The target was 2,3-bisphosphoglycerate-dependent phosphoglycerate mutase from Actinomycetes.

Target sequence: MRTLILMRHGKSSYPDGVDDHERPLDERGRRQAAAAGDWIREHVGDVGAVICSTATRTRETLDRTGIEAGTRFESAIYGGSPDDILGEIAETDSEVRTLLVVGHAPGVPFTALTLADDESDPAAVAWLRAGFPTSALAVLEVGGDWADVSVTRATLRHALRVD

Starting minibinder: QLTTDAIVNAIIDAMVPGDSELAAKVKALMKEAIKNGPEDFPAKFKDIAPDPAKRKELAERFLKFYENTFED

Predicted complex (target, then binder):
């Protein structure tokens, strides 16, 4: 089985004169990202590949997780729709067992909702529908190849923010 | 294939089960908030929800949803 982790970037700052794409994390966001990284190592294990938005805040989030894996930085994830995000997921090598996507709301949580099948944990689905705050994680089990994820869908196992 | 609006509308339907008139009003308010920001959002629930206790609960829930979905 394969595991998909969908993560929203950590809390960000709004420094004067900085374009949205370049907004960095604030101190809380850096702590949130580190806590999320620890949670992933403890509850999921090693990450085999990463897809990360090109935005500064997502790059910093990934860095602060401490996760080291082959990473694609894709502008399609920056403000991307669920279809855009699913398109990038589908290009993942079939050998990858655990994939992390670091992106933005609403695209990231709405991708998780689009994928969630009838076997998904009802409490996790309810949590996900209520909003997806900065640094939140959705963990889904994927039964087939990444190329087929939109058709096979996935089972949502966890939805949370680590604090 | 699914649009942001379709997913938001499905979430609102799930949060306001059995009251299609209220759900429609919340959907319109949310679409406005996504486009123009949530200014007056809490006050506009006075015009939408008939019961004061339910009005407060829904306004808080949907403002939190907006903040956790469309704001960094």
């Amino acid at each position: 089985m394969r595991t998909l982790i969908l993560m929203r970037h950590g809390k960000s700052s709004y420094p004067d004169g900085v374009d949205d794409h370049e907004r960095p994390l604030d101190e809380r966001g850096r702590r949130q990202a580190a806590a999320a990284g620890d949670w992933i190592r403890e509850h999921v294990g090693d990450v085999g590949a990463v897809i990360c938005s090109t935005a500064t805040r997502t790059r910093e989030t990934l860095d602060r997780t401490g996760i080291e894996a082959g990473t694609r930085f894709e502008s399609a994830i920056y403000g991307g729709s669920p279809d855009d995000i699913l398109g990038e997921i589908a290009e993942t090598d079939s050998e990858v067992r655990t994939l992390l996507v670091v992106g933005h709301a609403p695209g990231v949580p709405f991708t998780a909702l689009t994928l969630a099948d009838d076997e998904s944990d009802p409490a996790a689905v309810a949590w996900l529908r209520a909003g997806f705050p900065t640094s939140a994680l959705a963990v889904l089990e994927v039964g087939g190849d990444w190329a087929d994820v939109s058709v096979t869908r996935a089972t949502l196992r966890h939805a949370l923010r680590v604090d | 294939q699914l649009t942001t609006d379709a997913i938001v509308n499905a979430i609102i339907d799930a949060m306001v089960p059995g009251d299609s008139e209220l759900a429609a009003k919340v959907k319109a308010l949310m679409k406005e908030a996504i486009k123009n920001g949530p200014e007056d959002f809490p006050a506009k629930f006075k015009d939408i929800a008939p019961d004061p206790a339910k009005r407060k609960e829904l306004a808080e829930r949907f403002l939190k949803f907006y903040e956790n979905t469309f704001e960094d």

Nothing was assayed: all structures and effects on binding were model predictions.

## Candidate 1

With valine in place of Ile7 and serine in place of Glu71, the binder was predicted to bind less strongly. Val7 kept the contact with target Phe110 and added target Leu113, while Ser71 preserved a backbone hydrogen bond to target Arg8. Binder Phe65 gained target Phe110 and binder Asp72 lost target His9, but these shifts did not clearly explain the decline.

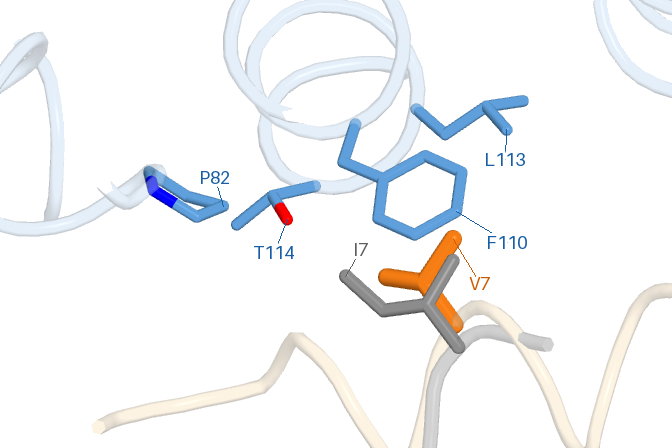
Valine in place of Ile7 near target Phe110 and Leu113, with the old side chain gray, the new orange and target residues blue. Throughout, dashed lines are the polar contacts of just the one model drawn; the text follows the consensus of the predictions, so the two can differ.

## Candidate 2

Leucine in place of Phe70 gave a much impaired binder by prediction. The phenylalanine had rested against target Pro106, and without it no reliable bound arrangement emerged. Aromatic rings stack well on proline, which leucine perhaps could not imitate.

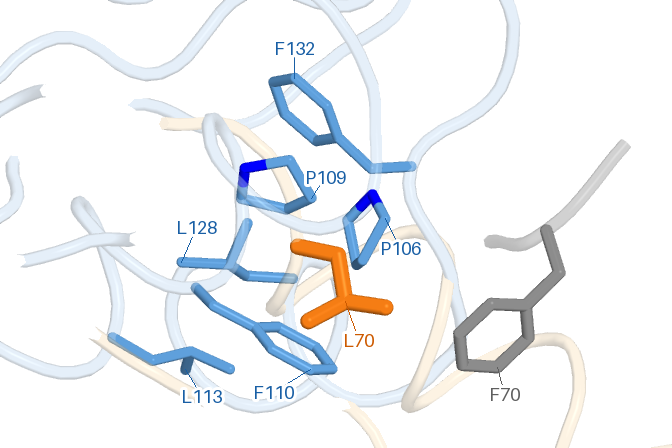
Leucine in place of Phe70, overlaid on the earlier pose, near target Pro106.

## Candidate 3

The variant with glutamate in place of Asn68 bound far less tightly in the model than the working design, still the starting sequence. Asn68 had touched target Gly131 and Pro133 and hydrogen-bonded through its backbone to target Arg8 and Phe132. The variant's placement was uncertain, suggesting that a longer, charged side chain fitted this loop poorly.

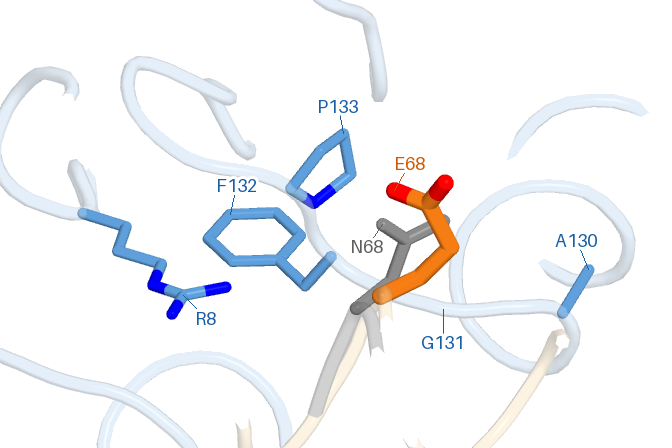
Glutamate in place of Asn68 beside target Arg8 and Gly131 to Pro133.

## Candidate 4

With threonine in place of Ile11 and valine in place of Ile12, binding was expected to be much poorer. Ile11 had lain against target Phe110 and Leu113, whereas Ile12 had no consistent target contact. The complex became ill-defined, possibly because small, polar threonine covered that hydrophobic patch badly, though neither edit was tried alone.

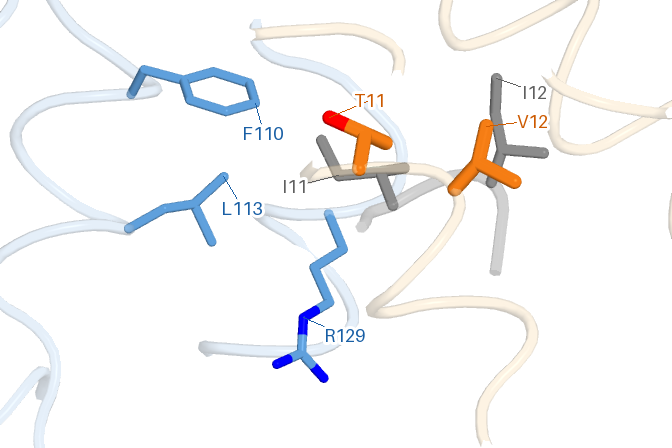
Threonine in place of Ile11 and valine in place of Ile12, with target Phe110 and Leu113.

## Candidate 5

With tyrosine in place of Met15, predicted affinity sank far below the working design's. Met15 had only grazed target Arg129 and Ala130, and so light a contact did not explain why the variant could not be placed reliably.

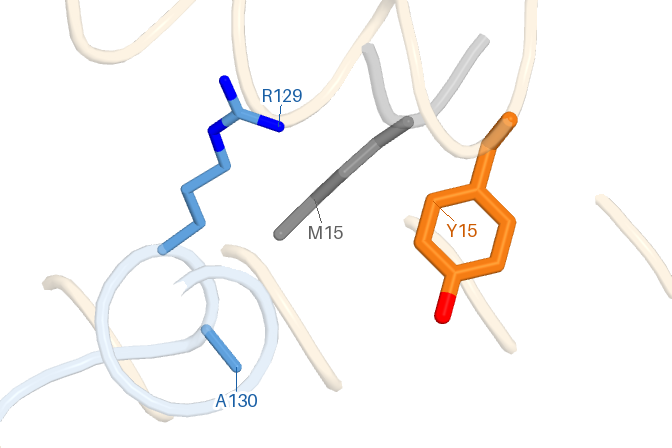
Tyrosine in place of Met15, overlaid on the earlier pose, near target Arg129 and Ala130.

## Candidate 6

Bearing glutamine in place of Leu2 and lysine in place of Asn68, the binder was predicted to bind far less strongly. Leu2 had merely brushed target Thr114. As with glutamate, a long, charged residue at 68 accompanied an uncertain pose, although the other edit may have contributed.

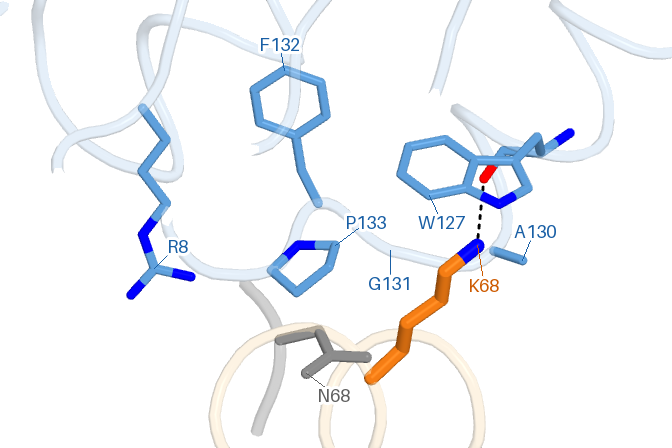
Lysine in place of Asn68 beside target Arg8 and Ala130 to Pro133.

## Candidate 7

For leucine in place of Phe65 with methionine in place of Phe70, the computed verdict was a much impaired binder. Two rings went at once, one skimming target Arg129 to Gly131 and the other meeting target Pro106. No convincing complex formed, consistent with the earlier cost of replacing Phe70.

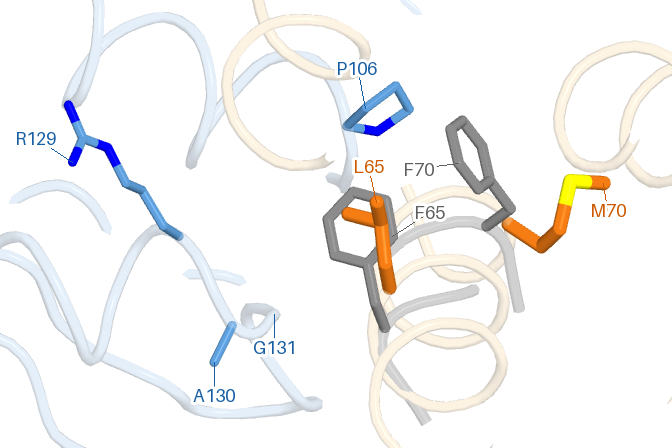
Leucine in place of Phe65 and methionine in place of Phe70, overlaid on the earlier pose, with target Pro106 and Arg129 to Gly131.

## Candidate 8

The variant with tyrosine in place of Ile7 bound far more tightly in the model and became the working design. Isoleucine had reached only target Phe110, but tyrosine spanned Pro106, Pro109 and Phe110. Its broad ring probably suited this surface of proline and aromatic rings.

The surrounding contacts shifted too. Binder Thr3 met target Ser81, and binder Ala6 gained target Phe110 as Val8 and Ile11 lost it. Binder Asn68 exchanged its backbone hydrogen bond with target Phe132 for a bond to the backbone of target Ala130.

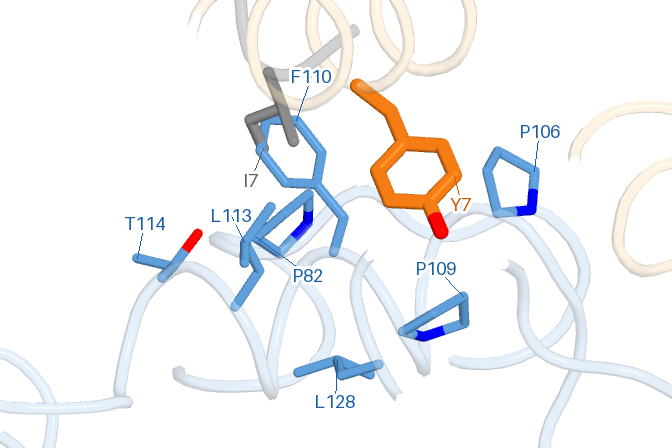
Tyrosine in place of Ile7 among target Pro106, Pro109 and Phe110.

## Candidate 9

With valine in place of Ala6 and tyrosine in place of Phe65, binding was expected to be much poorer. Position 6 lost target Phe110, and position 65 lost target Ala130 while keeping Gly131. Binder Tyr7 left both target prolines and hydrogen-bonded to target Thr114, and binder Ile11 left target Leu113. New contacts from binder Thr3 and Val8 apparently could not compensate.

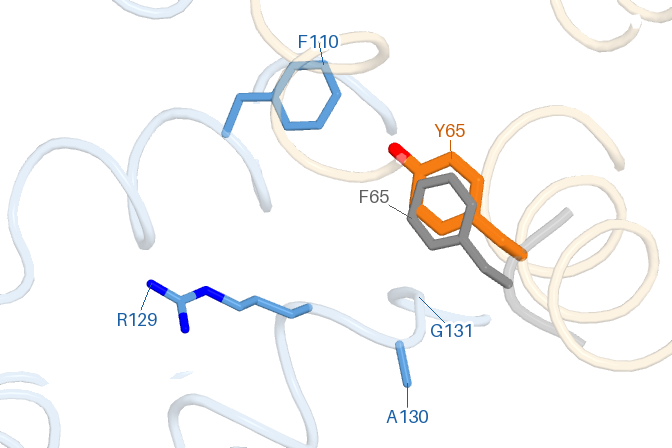
Tyrosine in place of Phe65 near target Ala130 and Gly131.

## Candidate 10

With leucine in place of Ala14 and isoleucine in place of Leu29, predicted affinity rose, and both edits were carried forward. Ala14 had touched only target Arg129, whereas the longer leucine also reached target Leu113. Position 29 had no lasting target contact before or after. Added hydrophobic coverage was a plausible explanation, but the edits were not separated.

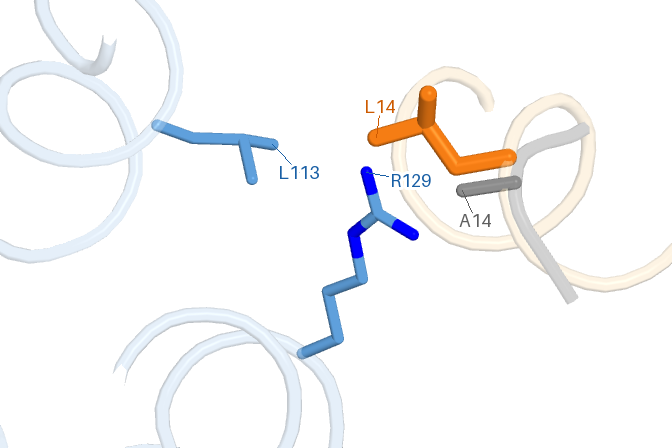
Leucine in place of Ala14 beside target Leu113 and Arg129.

## Candidate 11

Bearing serine in place of Gln1 and leucine in place of Asn68, the binder was predicted to bind far less strongly, with no dependable pose. Gln1 had not engaged the target steadily. Asn68 had touched target Gly131 and Pro133 and bonded to the Ala130 backbone, a hydrogen bond that leucine's side chain could not supply.

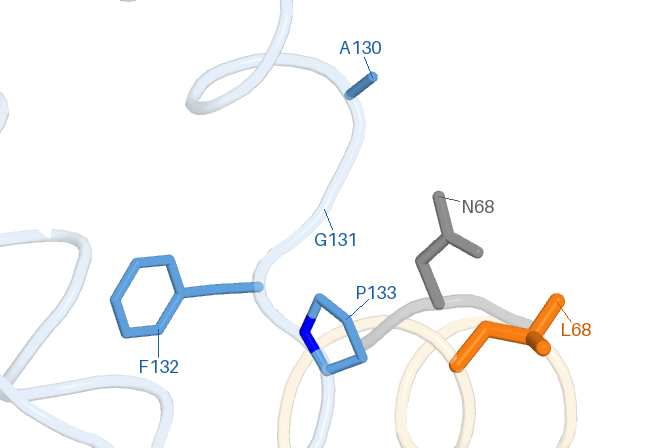
Leucine in place of Asn68 near target Ala130 and Gly131.

## Candidate 12

Leucine in place of both Thr3 and Asn68 gave a much impaired binder by prediction. Thr3 had lain against target Ser81, so two polar interface residues became hydrophobic together. The binder's placement was again doubtful, and the share due to position 3 was unknown.

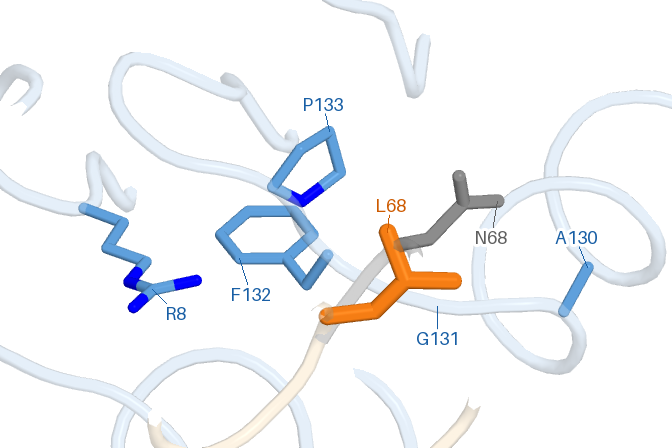
Leucine in place of Asn68 with target Arg8 and Ala130 to Pro133.

## Candidate 13

The variant with only leucine in place of Asn68 bound far less tightly in the model. This edit alone was therefore enough to unsettle the complex. Leucine is close to asparagine in size, which pointed to the missing amide, and its bond to target Ala130, as the likely cause.

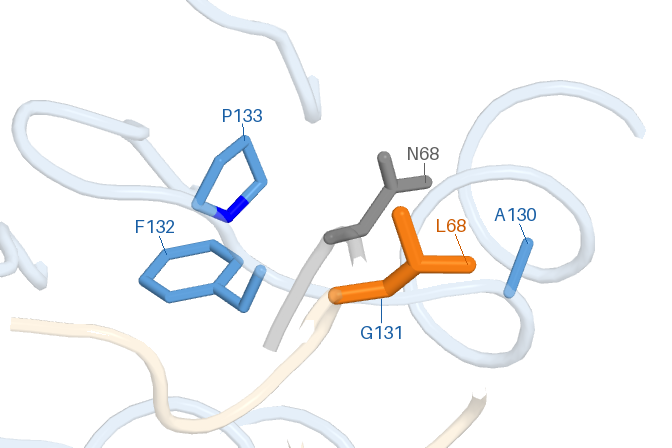
Leucine in place of Asn68 alongside target Ala130 to Pro133.

## Candidate 14

With arginine in place of Tyr7, binding was expected to be much poorer. Tyrosine had covered target Pro106, Pro109, Phe110 and Leu113 in the working design, and the variant found no secure placement. A flexible, charged side chain was probably ill suited to that nonpolar surface.

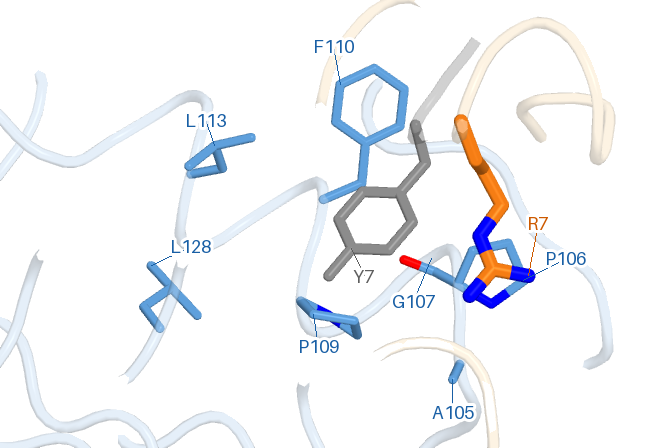
Arginine in place of Tyr7, overlaid on the earlier pose, among target Pro106, Pro109, Phe110 and Leu113.

## Candidate 15

With leucine in place of both Pro42 and Asn68, predicted affinity sank far below the working design's. Pro42 had made no regular target contact. Leucine at 68 had already sufficed to leave the pose uncertain, so this repeat said little about position 42.

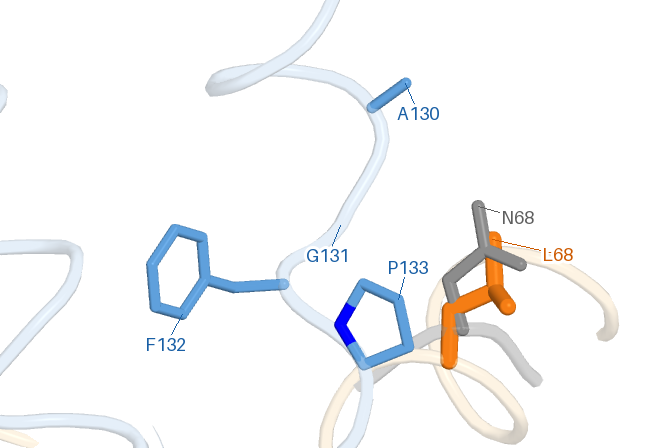
Leucine in place of Asn68 next to target Gly131 and Pro133.

## Candidate 16

Bearing histidine in place of Tyr7 and phenylalanine in place of Asn68, the binder was predicted to bind far less strongly and could not be positioned with confidence. Histidine offered the target's prolines a smaller, more polar ring, and phenylalanine had no amide for target Ala130. Either could have been responsible.

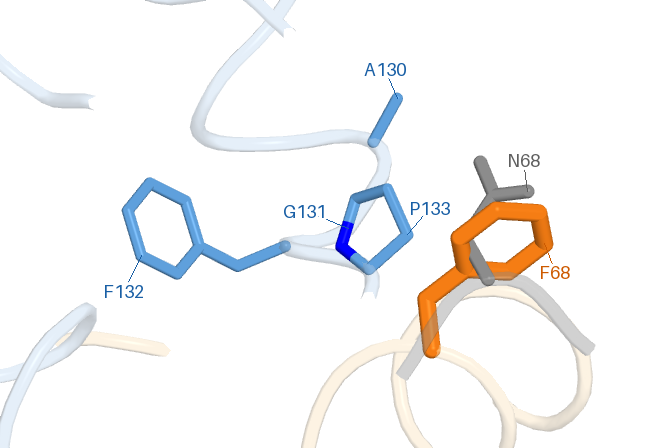
Phenylalanine in place of Asn68 beside target Ala130 to Pro133.

## Candidate 17

For glutamine in place of Ala6 with serine in place of Arg55, the computed verdict was an improved binder, and both edits joined the working design. Position 6 still met target Phe110, while position 55 lacked a stable target contact either way. Glutamine may have covered more of the ring, but the contacts did not establish why the pair helped.

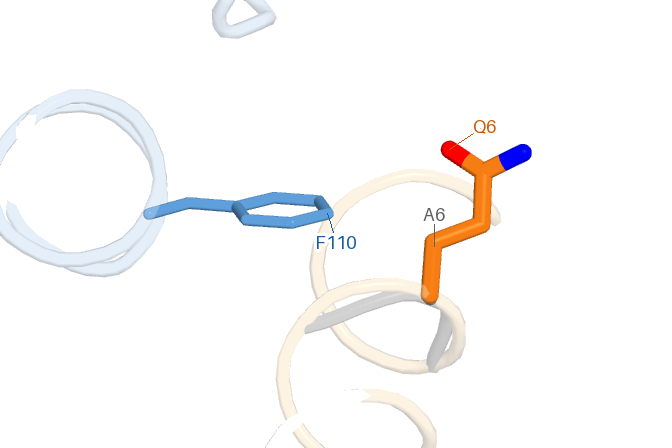
Glutamine in place of Ala6 beside target Phe110.

## Candidate 18

The variant with serine in place of Gln6 and arginine in place of Phe65 bound far less tightly in the model, and its pose was unreliable. Serine shortened the side chain facing target Phe110. Arginine replaced the ring on target Ala130 and Gly131 with a positive charge near target Arg129. Both were plausible liabilities.

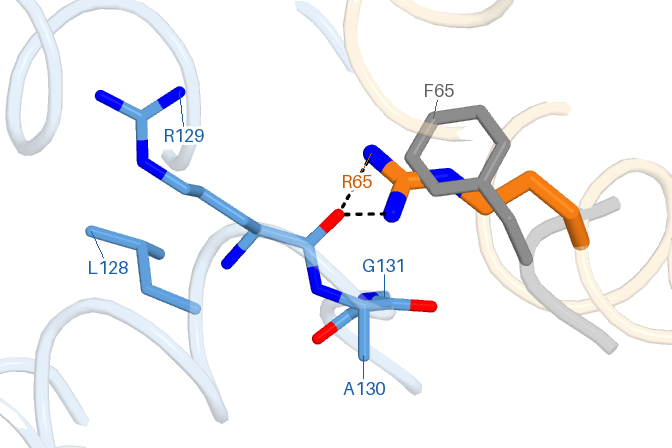
Arginine in place of Phe65 near target Arg129 to Gly131.

## The final design

Candidate 17 was the best overall, carrying Gln6, Tyr7, Leu14, Ile29 and Ser55. It was predicted to bind far better than the start, with a confidently modelled interface.

Final sequence: QLTTDQYVNAIIDLMVPGDSELAAKVKAIMKEAIKNGPEDFPAKFKDIAPDPAKSKELAERFLKFYENTFED

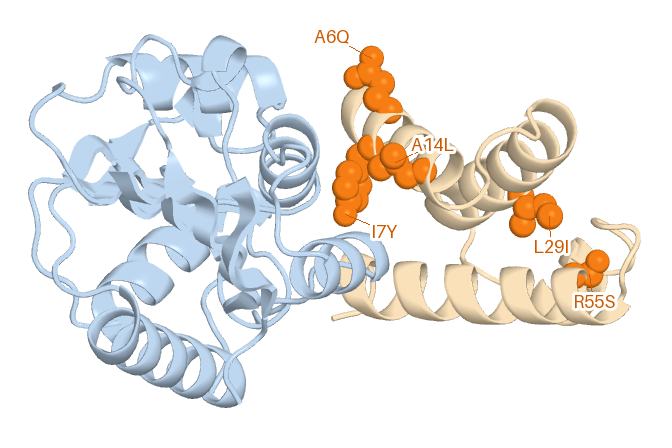
The final complex, with the target pale blue, the binder pale orange and side chains differing from the start as orange spheres.

The predictions favored a first helix covering the target's hydrophobic patch. Binder Tyr7 supplied a broad ring for target Pro106, Pro109 and Phe110, with binder Gln6 and Ala10 also on Phe110. Hydrophobic side chains at binder positions 11 and 14 covered target Leu113 and Arg129.

On the fourth helix, they favored phenylalanine at 65 against target Ala130 and Gly131, and asparagine's short amide at 68 for the Ala130 backbone. Binder Thr69 hydrogen-bonded to target Arg8 and Phe132, and binder Asp72 bonded to target Thr134 and formed a salt bridge with target Arg161, though neither position was varied.

The clearest things to avoid, each disfavored as a single edit, were arginine at 7, tyrosine at 15, glutamate or leucine at 68, and leucine in place of Phe70.